# Shaping a minibinder for a Dyadobacter response regulator

The surface our binder covers is a largely hydrophobic patch of helices and loops, edged with polar side chains and exposed backbone. It belongs to a response regulator transcription factor from Dyadobacter sp. CY312. All structures and binding effects here are computed, and none is measured.

Target: MPTIAIIDQYPIVRAGLDLFIKNNFKNASVLESDNLDNLLRSGHSKTPDLIVVGTTPGSTKNQCDVIARILRANRDTRVIVYDDCPDFAKLSLYFKSGVTGYITKSSGMDELLNCISDVQIGKKYISNEILDVMLSHWFPARDKGSVKSAHKLTPRENEIVNLLMDGDSVTTISKKLDRRTSTVSTIKKNIFKKLGITSLTELRDSMADSSNNHIVSF

Starting binder: MSERKRRIRELVGEESDAYYRRAMEEFAEIMGLSEEELREMGRRFRESPPESPEAFARAYREVRRAR

Here is the predicted structure of the unmutated complex.
């Protein structure tokens, strides 16, 4: 029977996690605390097998230090972090402290189940949003005006962006792609919406300022 | 260069974009990927080189599901 500790400053979040865990792990024993230090003080007949801990603003280093201490003393314990506003610096520190699961509130309950499953067999787990944070750190292709939708330009949209950057008019692009000008104009409008710009001048200015822009480095 | 970084380069291929190779090395270090997971990701990259962050993410997700 696994013992699972739920650490979060907000009682409503702890209650939601408690209900979720008991519904999906019928034999689990659940401990609750508002922070990691109080978990250690309240202990202690048994160290948790799993700790699910919510991040607290301004407390990343303290939580990581406490996690590292727990894991040095309890090698079979696993730690999952969930975070509202993840960034690369935070997730890097948590993994260095020995955390093996990292998810977000928007990950959904299926992600939490998958996370627990992987972590219990010694694998590290990240949610899709955390993976995106890591990849955005290494691939900073969209500086000013960049939005998530810029990563979702279709192959056709990317082709049209390249032609626009070559200086081709909508009419010229329509001829090159054997498409109606109305179709190309609509696609151009959608591109500008996805990129958060309003004019071809903004597109050119954005691309011309960056020698490391992935769209330009062919 | 450490043995782990050399192994990652072997699995990904030296003709790969150095940008993606560095990301793979850092990802593998952070996630502690097993030899089997690294081999599988390298195989997928050789068959379909990662041209974007989305292709990288897709390869990782497929390796995760294959267990």
């Amino acid at each position: 029977m696994p013992t699972i500790a739920i650490i979060d400053q907000y009682p409503i979040v702890r209650a939601g996690l408690d209900l979720f865990i008991k519904n999906n792990f019928k034999n689990a024993s659940v401990l609750e605390s508002d922070n990691l230090d109080n978990l250690l003080r309240s202990g202690h007949s048994k160290t948790p097998d799993l700790i699910v801990v919510g991040t607290t603003p301004g407390s990343t280093k303290n939580q990581c230090d406490v996690i590292a201490r727990i894991l040095r003393a309890n090698r079979d314990t696993r730690v999952i972090v969930y975070d509202d506003c993840p960034d690369f610096a935070k997730l890097s520190l948590y993994f260095k402290s020995g955390v093996t699961g990292y998810i977000t509130k928007s990950s959904g309950m299926d992600e939490l189940l998958n996370c627990i499953s992987d972590v219990q067999i010694g694998k590290k787990y990240i949610s899709n949003e955390i993976l995106d944070v890591m990849l955005s750190h290494w691939f900073p292709a969209r500086d000013k005006g960049s939005v998530k939708s810029a990563h979702k330009l279709t192959p056709r949209e990317n082709e049209i962006v390249n032609l626009l950057m070559d200086g081709d008019s909508v009419t010229t692009i329509s001829k090159k792609l054997d498409r109606r000008t109305s179709t190309v104009s609509t696609i151009k409008k959608n591109i500008f919406k996805k990129l958060g710009i309003t004019s071809l001048t903004e597109l050119r200015d954005s691309m011309a300022d960056s020698s490391n822009n992935h769209i330009v480095s062919f | 260069m450490s043995e782990r970084k050399r192994r990652i380069r072997e699995l990904v291929g030296e003709e790969s974009d150095a940008y993606y190779r560095r990301a793979m090395e850092e990802f593998a270090e952070i996630m502690g990927l097993s030899e089997e997971e690294l081999r599988e990701m390298g195989r997928r990259f050789r068959e379909s080189p990662p041209e974007s962050p989305e292709a990288f993410a897709r390869a990782y997700r497929e390796v995760r599901r294959a267990r």

Initially, binder helices 2 and 4 cover target Leu131, Met134, Leu135, Trp138 and Phe139, along with the loop from Lys123 to Ile126. Binder positions end at 67, so every higher number belongs to the target. Each round mutates the current lead, the best design so far.

## Round 1: R67E

R67E seems inconsequential for predicted binding, and the starting design stays. The binder's terminal Arg67 rests against target Lys123. Glutamate might complement that lysine, but the mutant cannot be placed with confidence, so the tie tells us little.

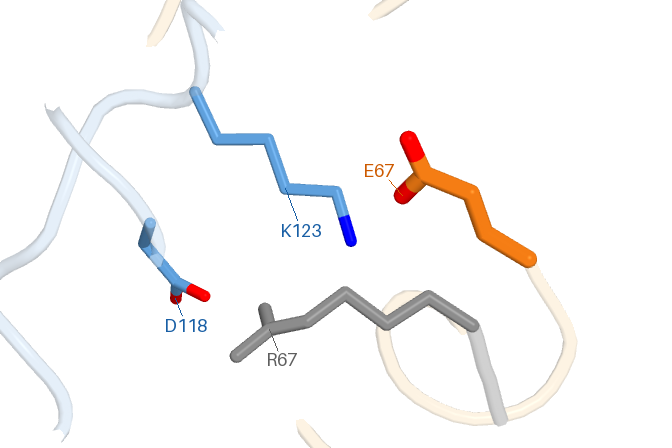
R67E near target Asp118 and Lys123, with the old side chain gray, the new one orange and target residues blue. Throughout, dashed lines are the polar contacts of just the one model drawn; the description keeps to bonds found in a majority of the models.

## Round 2: R22W

Our model estimates that R22W boosts binding, and it enters the lead. Arg22 in helix 2 has no stable partner. In a shifted pose, tryptophan lies against target Arg156, Ile160, Leu177, Arg179, Thr183 and Ile187, while binder Lys5 and Arg9 form salt bridges with Asp178. The broad ring plausibly helps by burying nonpolar surface.

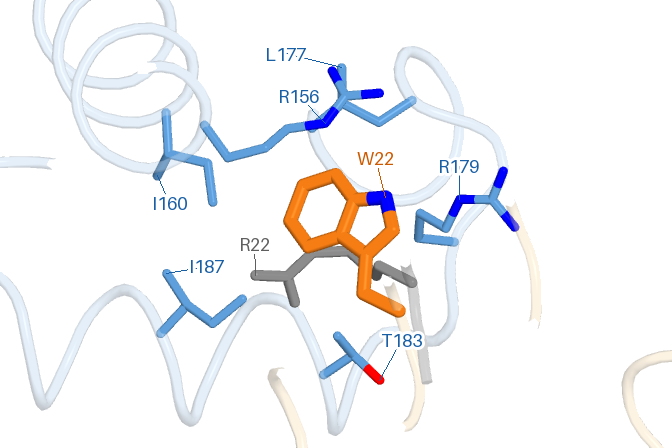
R22W with target Arg156, Ile160, Leu177, Arg179, Thr183 and Ile187, the old binder overlaid on the new pose.

## Round 3: E15I and A23K

The E15I/A23K mutant should bind more avidly than the current lead, and replaces it. Loop position 15 stays off the target. In helix 2, Ala23 touches Trp138, whereas the longer lysine also reaches Phe139 and hydrogen-bonds to the Asp205 backbone. The binder moves again, giving up Asp178 and bringing Ala18 against Asn158 and Val161. Neither mutation can be credited separately.

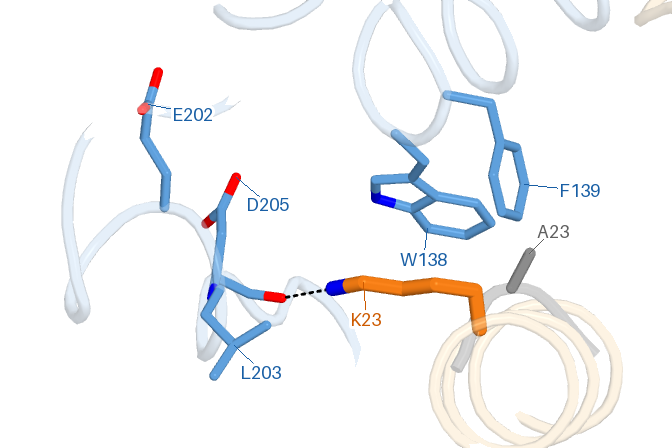
A23K with target Trp138, Phe139 and Asp205, the old binder overlaid on the new pose.

## Round 4: F27M and S48A

F27M with S48A appears strongly unfavorable to predicted binding, and both are dropped. Phe27 in helix 2 spans target Leu131, Met134 and Trp138. Methionine keeps only Trp138, and the displaced binder loses contacts with Lys124 and Tyr125. Since loop position 48 engages nothing, the missing ring is the likelier cause.

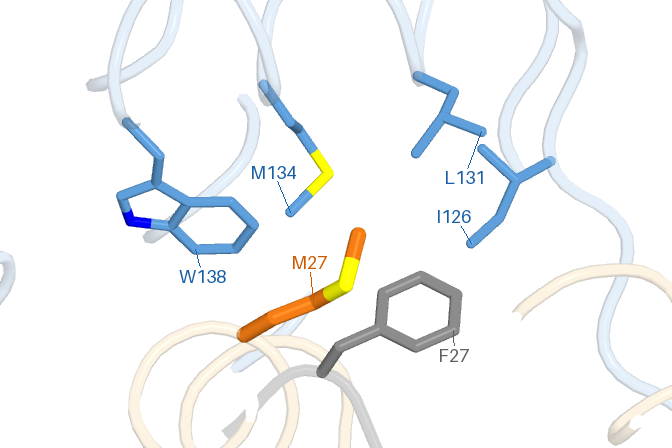
F27M among target Ile126, Leu131, Met134 and Trp138.

## Round 5: P50E and E51R

Our model estimates a large gain from P50E with E51R, and both carry forward. Binder Glu51 only grazes target Arg142, and neither new loop residue holds a steady contact. The interface does not explain this gain.

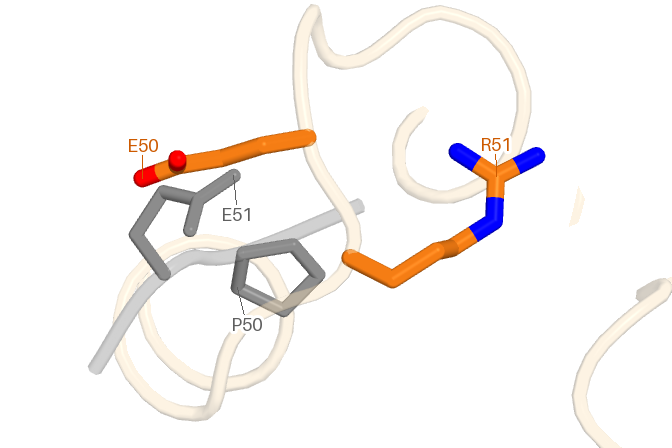
P50E and E51R, the old binder overlaid on the new pose, with no target residue close enough to draw.

## Round 6: K23L and Y60F

The K23L/Y60F mutant should bind much as the current lead does, and is not kept. Leu23 retains Trp138 and Phe139 but cannot hydrogen-bond to Asp205. In helix 4, Phe60 settles against Ile126 and Leu131, which tyrosine only brushes. Binder Trp22, by now beside Asn162, loses its hydrogen bond there but gains Leu203. Gains and losses may cancel.

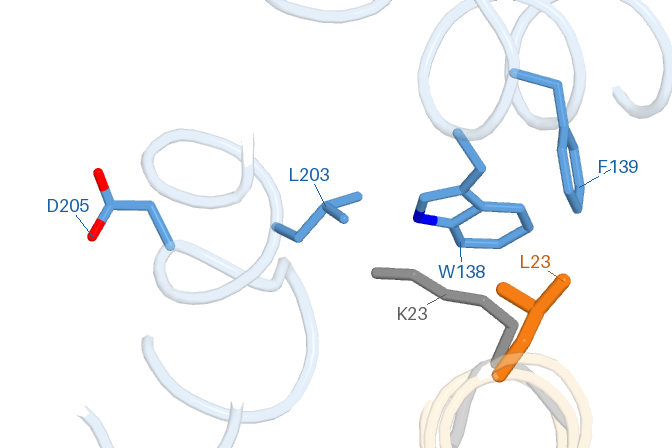
K23L near target Trp138, Phe139, Leu203 and Asp205.

## Round 7: Y19D and R67E

Y19D with R67E seems highly unfavorable to predicted binding, so the lead stands. Tyr19 in helix 2 hydrogen-bonds to the Trp138 backbone and rests on Phe139, Leu195 and Leu203. Short, charged aspartate loses all of this. Glu67 also forfeits arginine's salt bridge to Asp118, and the pose shifts. Either loss could matter.

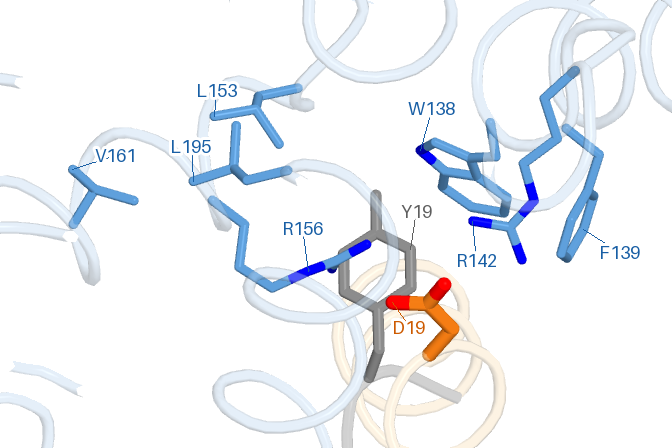
Y19D near target Trp138, Phe139 and Leu195.

## Round 8: L11I

Our model estimates that L11I leaves binding essentially unchanged, and Leu11 stays. Neither isomer engages the target from this position in helix 1.

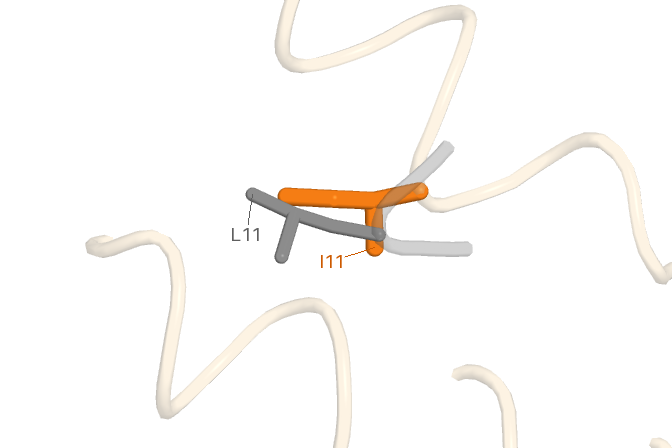
L11I, with no target residue close enough to draw.

## Round 9: Y60L

The Y60L mutant should bind far less avidly than the current lead, and is set aside. Tyr60 lightly touches Ile126 and Leu131, while leucine skims Leu131, Leu135 and Trp138. The pose shifts, costing binder Ser16 and Ala18 their hold on Asn158. Since phenylalanine is tolerated in round 6, an aromatic ring here may help seat the binder.

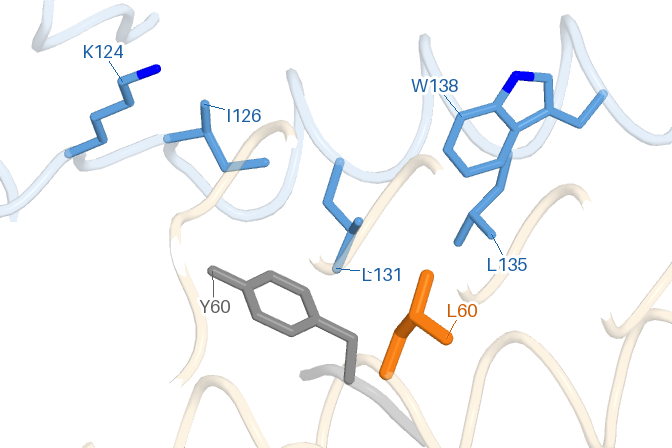
Y60L near target Ile126, Leu131, Leu135 and Trp138.

## Round 10: W22M and K23L

W22M with K23L appears very unfavorable to predicted binding, and neither is kept. Trp22 hydrogen-bonds to Asn162 and lies on Met165, whereas methionine meets Met207 in a shifted pose. Leu23 again lacks the bond to Asp205. Because K23L also appears in the neutral round 6, suspicion falls mainly on losing tryptophan.

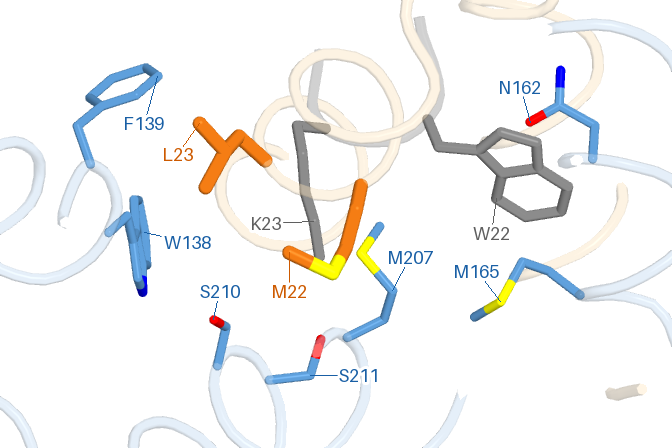
W22M and K23L near target Trp138, Phe139, Asn162, Met165 and Met207.

## Round 11: I30G and F56S

Our model estimates that I30G with F56S sharply diminishes binding, and the lead stays. Ile30 in helix 2 contacts Phe95, Trp138, Met207 and Ala208, and its backbone bonds to Lys124. Phe56 in helix 4 covers Leu135. The mutant has no reliable placement. Both mutations remove hydrophobic bulk, and glycine may also destabilize the helix.

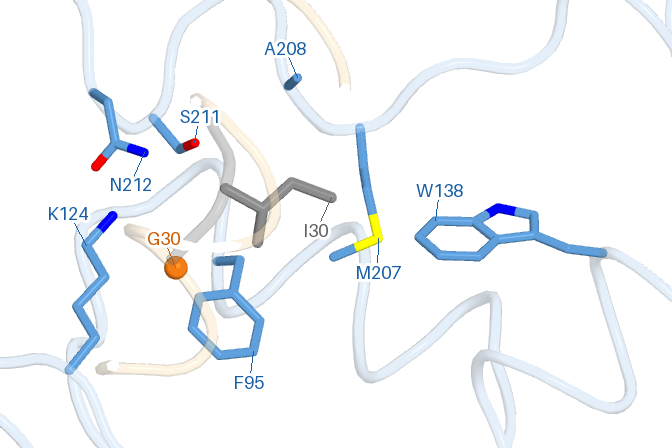
I30G near target Phe95, Trp138, Met207 and Ala208, the variant overlaid on the earlier pose.

## Round 12: Y20V

The Y20V mutant should bind much less avidly than the current lead, and is discarded. Tyr20 in helix 2 rests on Phe139, whereas valine meets Phe218 in a shifted pose that breaks Trp22's bond to Asn162. Valine probably lacks the reach and flat face that suit Phe139.

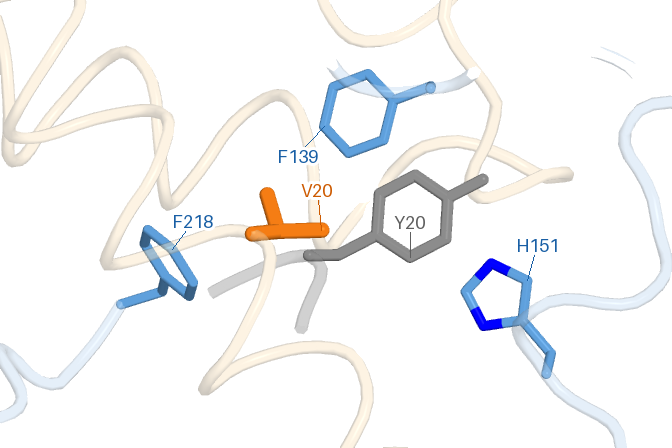
Y20V near target Phe139, His151 and Phe218.

## Round 13: M41F

M41F seems favorable to predicted binding, and joins the lead. Neither residue at this helix 3 position engages the target. Elsewhere, binder Phe56 gains Phe139, and Tyr60 settles on Ile126 and hydrogen-bonds to its backbone, although Arg64 loses its bond to Lys124. The new ring may act indirectly, by positioning helix 4.

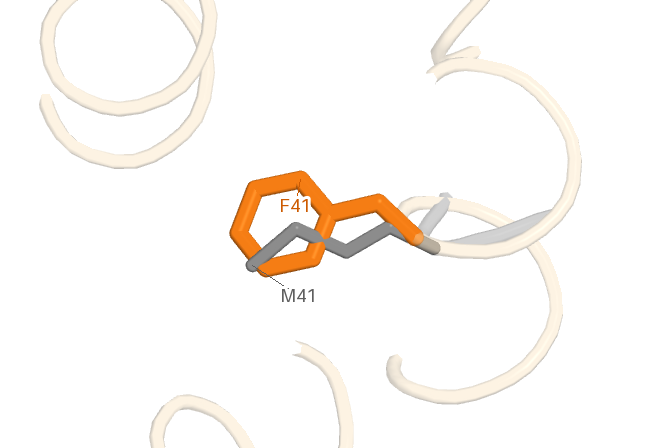
M41F, with no target residue close enough to draw.

## Round 14: R51Y

Our model estimates no real change in binding from R51Y, so Arg51 stays. Neither loop residue has a lasting target partner. Binder Glu29 and Ile30 slip off Ala208, at little apparent cost.

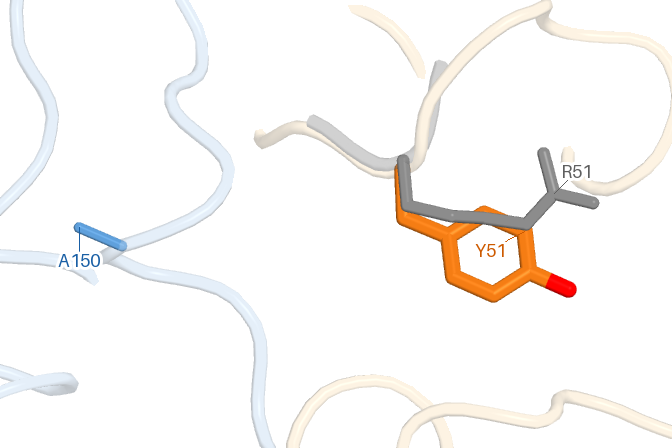
R51Y near target Ala150.

## Round 15: K23F

The K23F mutant should bind far less avidly than the current lead, and is dropped. Phenylalanine adds Met134 and Leu135 to lysine's partners, Trp138 and Phe139. However, the binder shifts, and Tyr19 and Trp22 lose their hydrogen bonds to Trp138 and Asn162. The rigid ring may be too bulky, so more local contact need not mean a better fit.

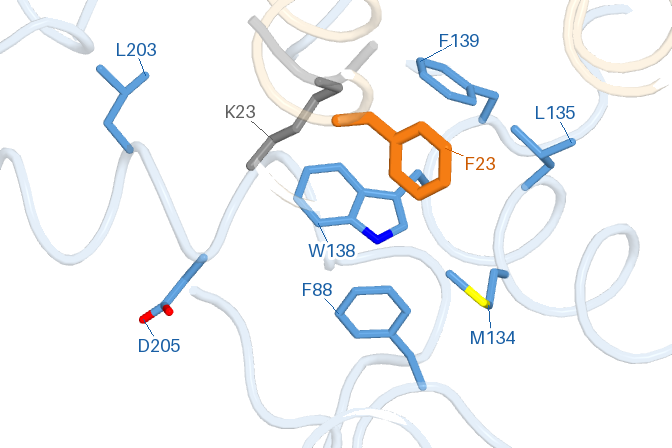
K23F among target Met134, Leu135, Trp138 and Phe139.

## Round 16: R4V

R4V appears inconsequential for predicted binding, and is not adopted. Position 4 in helix 1 has no steady target contact either way. Binder Tyr60 releases Ile126 and Leu131 while Arg64 regains the Lys124 backbone, perhaps an even trade.

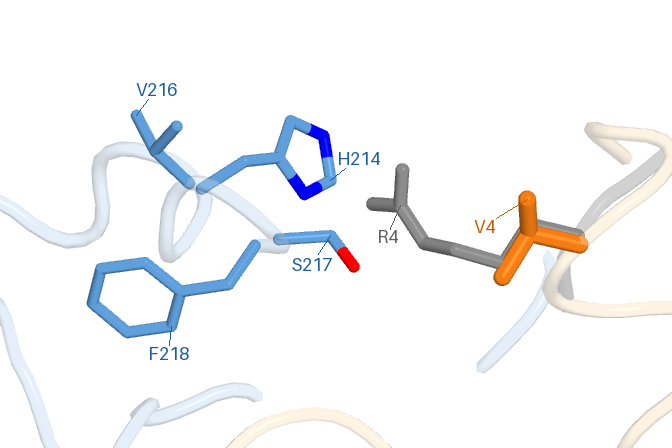
R4V near target His214, Val216, Ser217 and Phe218.

## Round 17: Y19E and R61L

Our model estimates that Y19E with R61L diminishes binding, and the lead holds. Glu19 keeps only Phe139, giving up tyrosine's contacts with Trp138, Leu195 and Leu203. In helix 4, Leu61 lies against Asn128 and Leu131, where arginine merely brushes Asn128, and the pose shifts. As in round 7, an acid seems ill suited to position 19, though neither round isolates it.

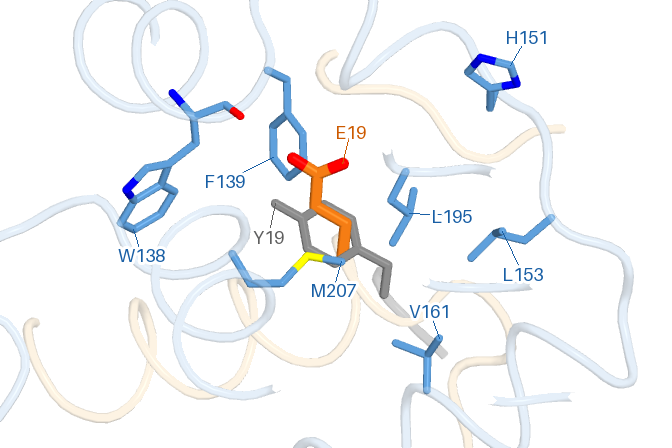
Y19E near target Trp138, Phe139 and Leu195.

## Round 18: W22R and R64M

The W22R/R64M mutant should bind less avidly than the current lead, and is not kept. Arg22 touches Met165 and Met207 but lacks tryptophan's bond to Asn162. In helix 4, Met64 stays on Tyr125 but cannot reproduce arginine's hydrogen bonds to Asn128 and the Ile126 backbone. A new salt bridge from binder Arg9 to Asp166 apparently does not compensate.

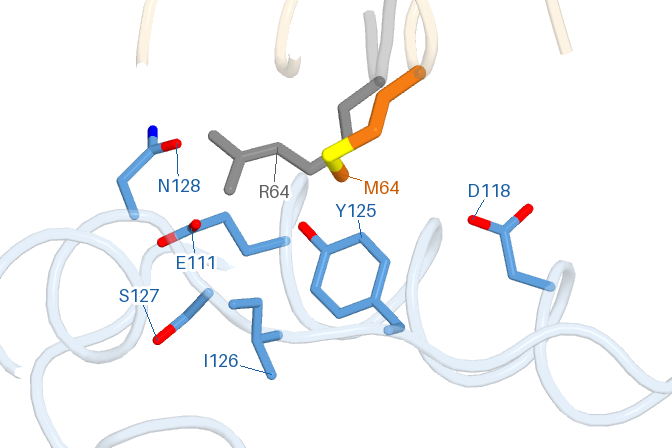
R64M near target Tyr125, Ile126 and Asn128.

## What this target wants

The best design is the round 13 lead, carrying E15I, R22W, A23K, M41F, P50E and E51R. It is predicted to bind far better than the start, with a confidently modelled interface.

Final binder: MSERKRRIRELVGEISDAYYRWKMEEFAEIMGLSEEELREFGRRFRESPERSPEAFARAYREVRRAR

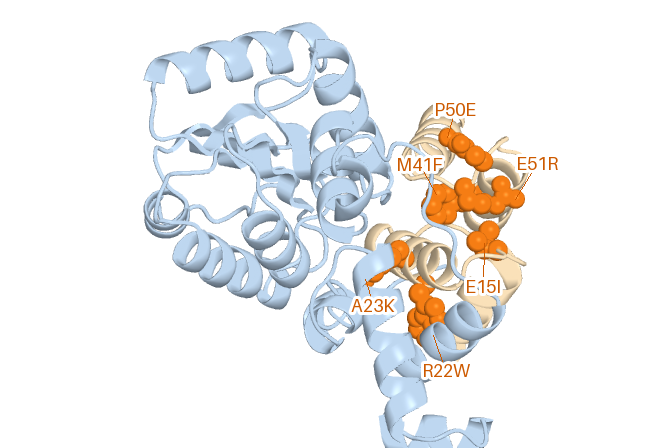
The final complex, with the target pale blue, the binder pale orange and side chains changed from the start as orange spheres.

The predictions favor large nonpolar side chains over the target's hydrophobic center. On helix 2, Tyr19, Tyr20 and Phe27 cover the region from Ile126 to Phe139, with Ile30 reaching Phe95 and Met207. Helix 4 adds Phe56 and an aromatic ring at position 60. Position 23 appears to suit lysine, whose slender chain lies along Trp138 and Phe139.

At the edges, they favor side chains that both pack and hydrogen-bond: Trp22 at Met165 and Asn162, and Arg64 at Tyr125, Ile126 and Asn128. Away from the interface, they support Phe41 and the Glu50/Arg51 pair, for reasons that remain uncertain.

They argue against shrinking the aromatic anchors, placing an acid at position 19 or crowding position 23 with phenylalanine. The evidence is clearest at positions 20, 22, 23 and 60, where single mutations isolate the effect.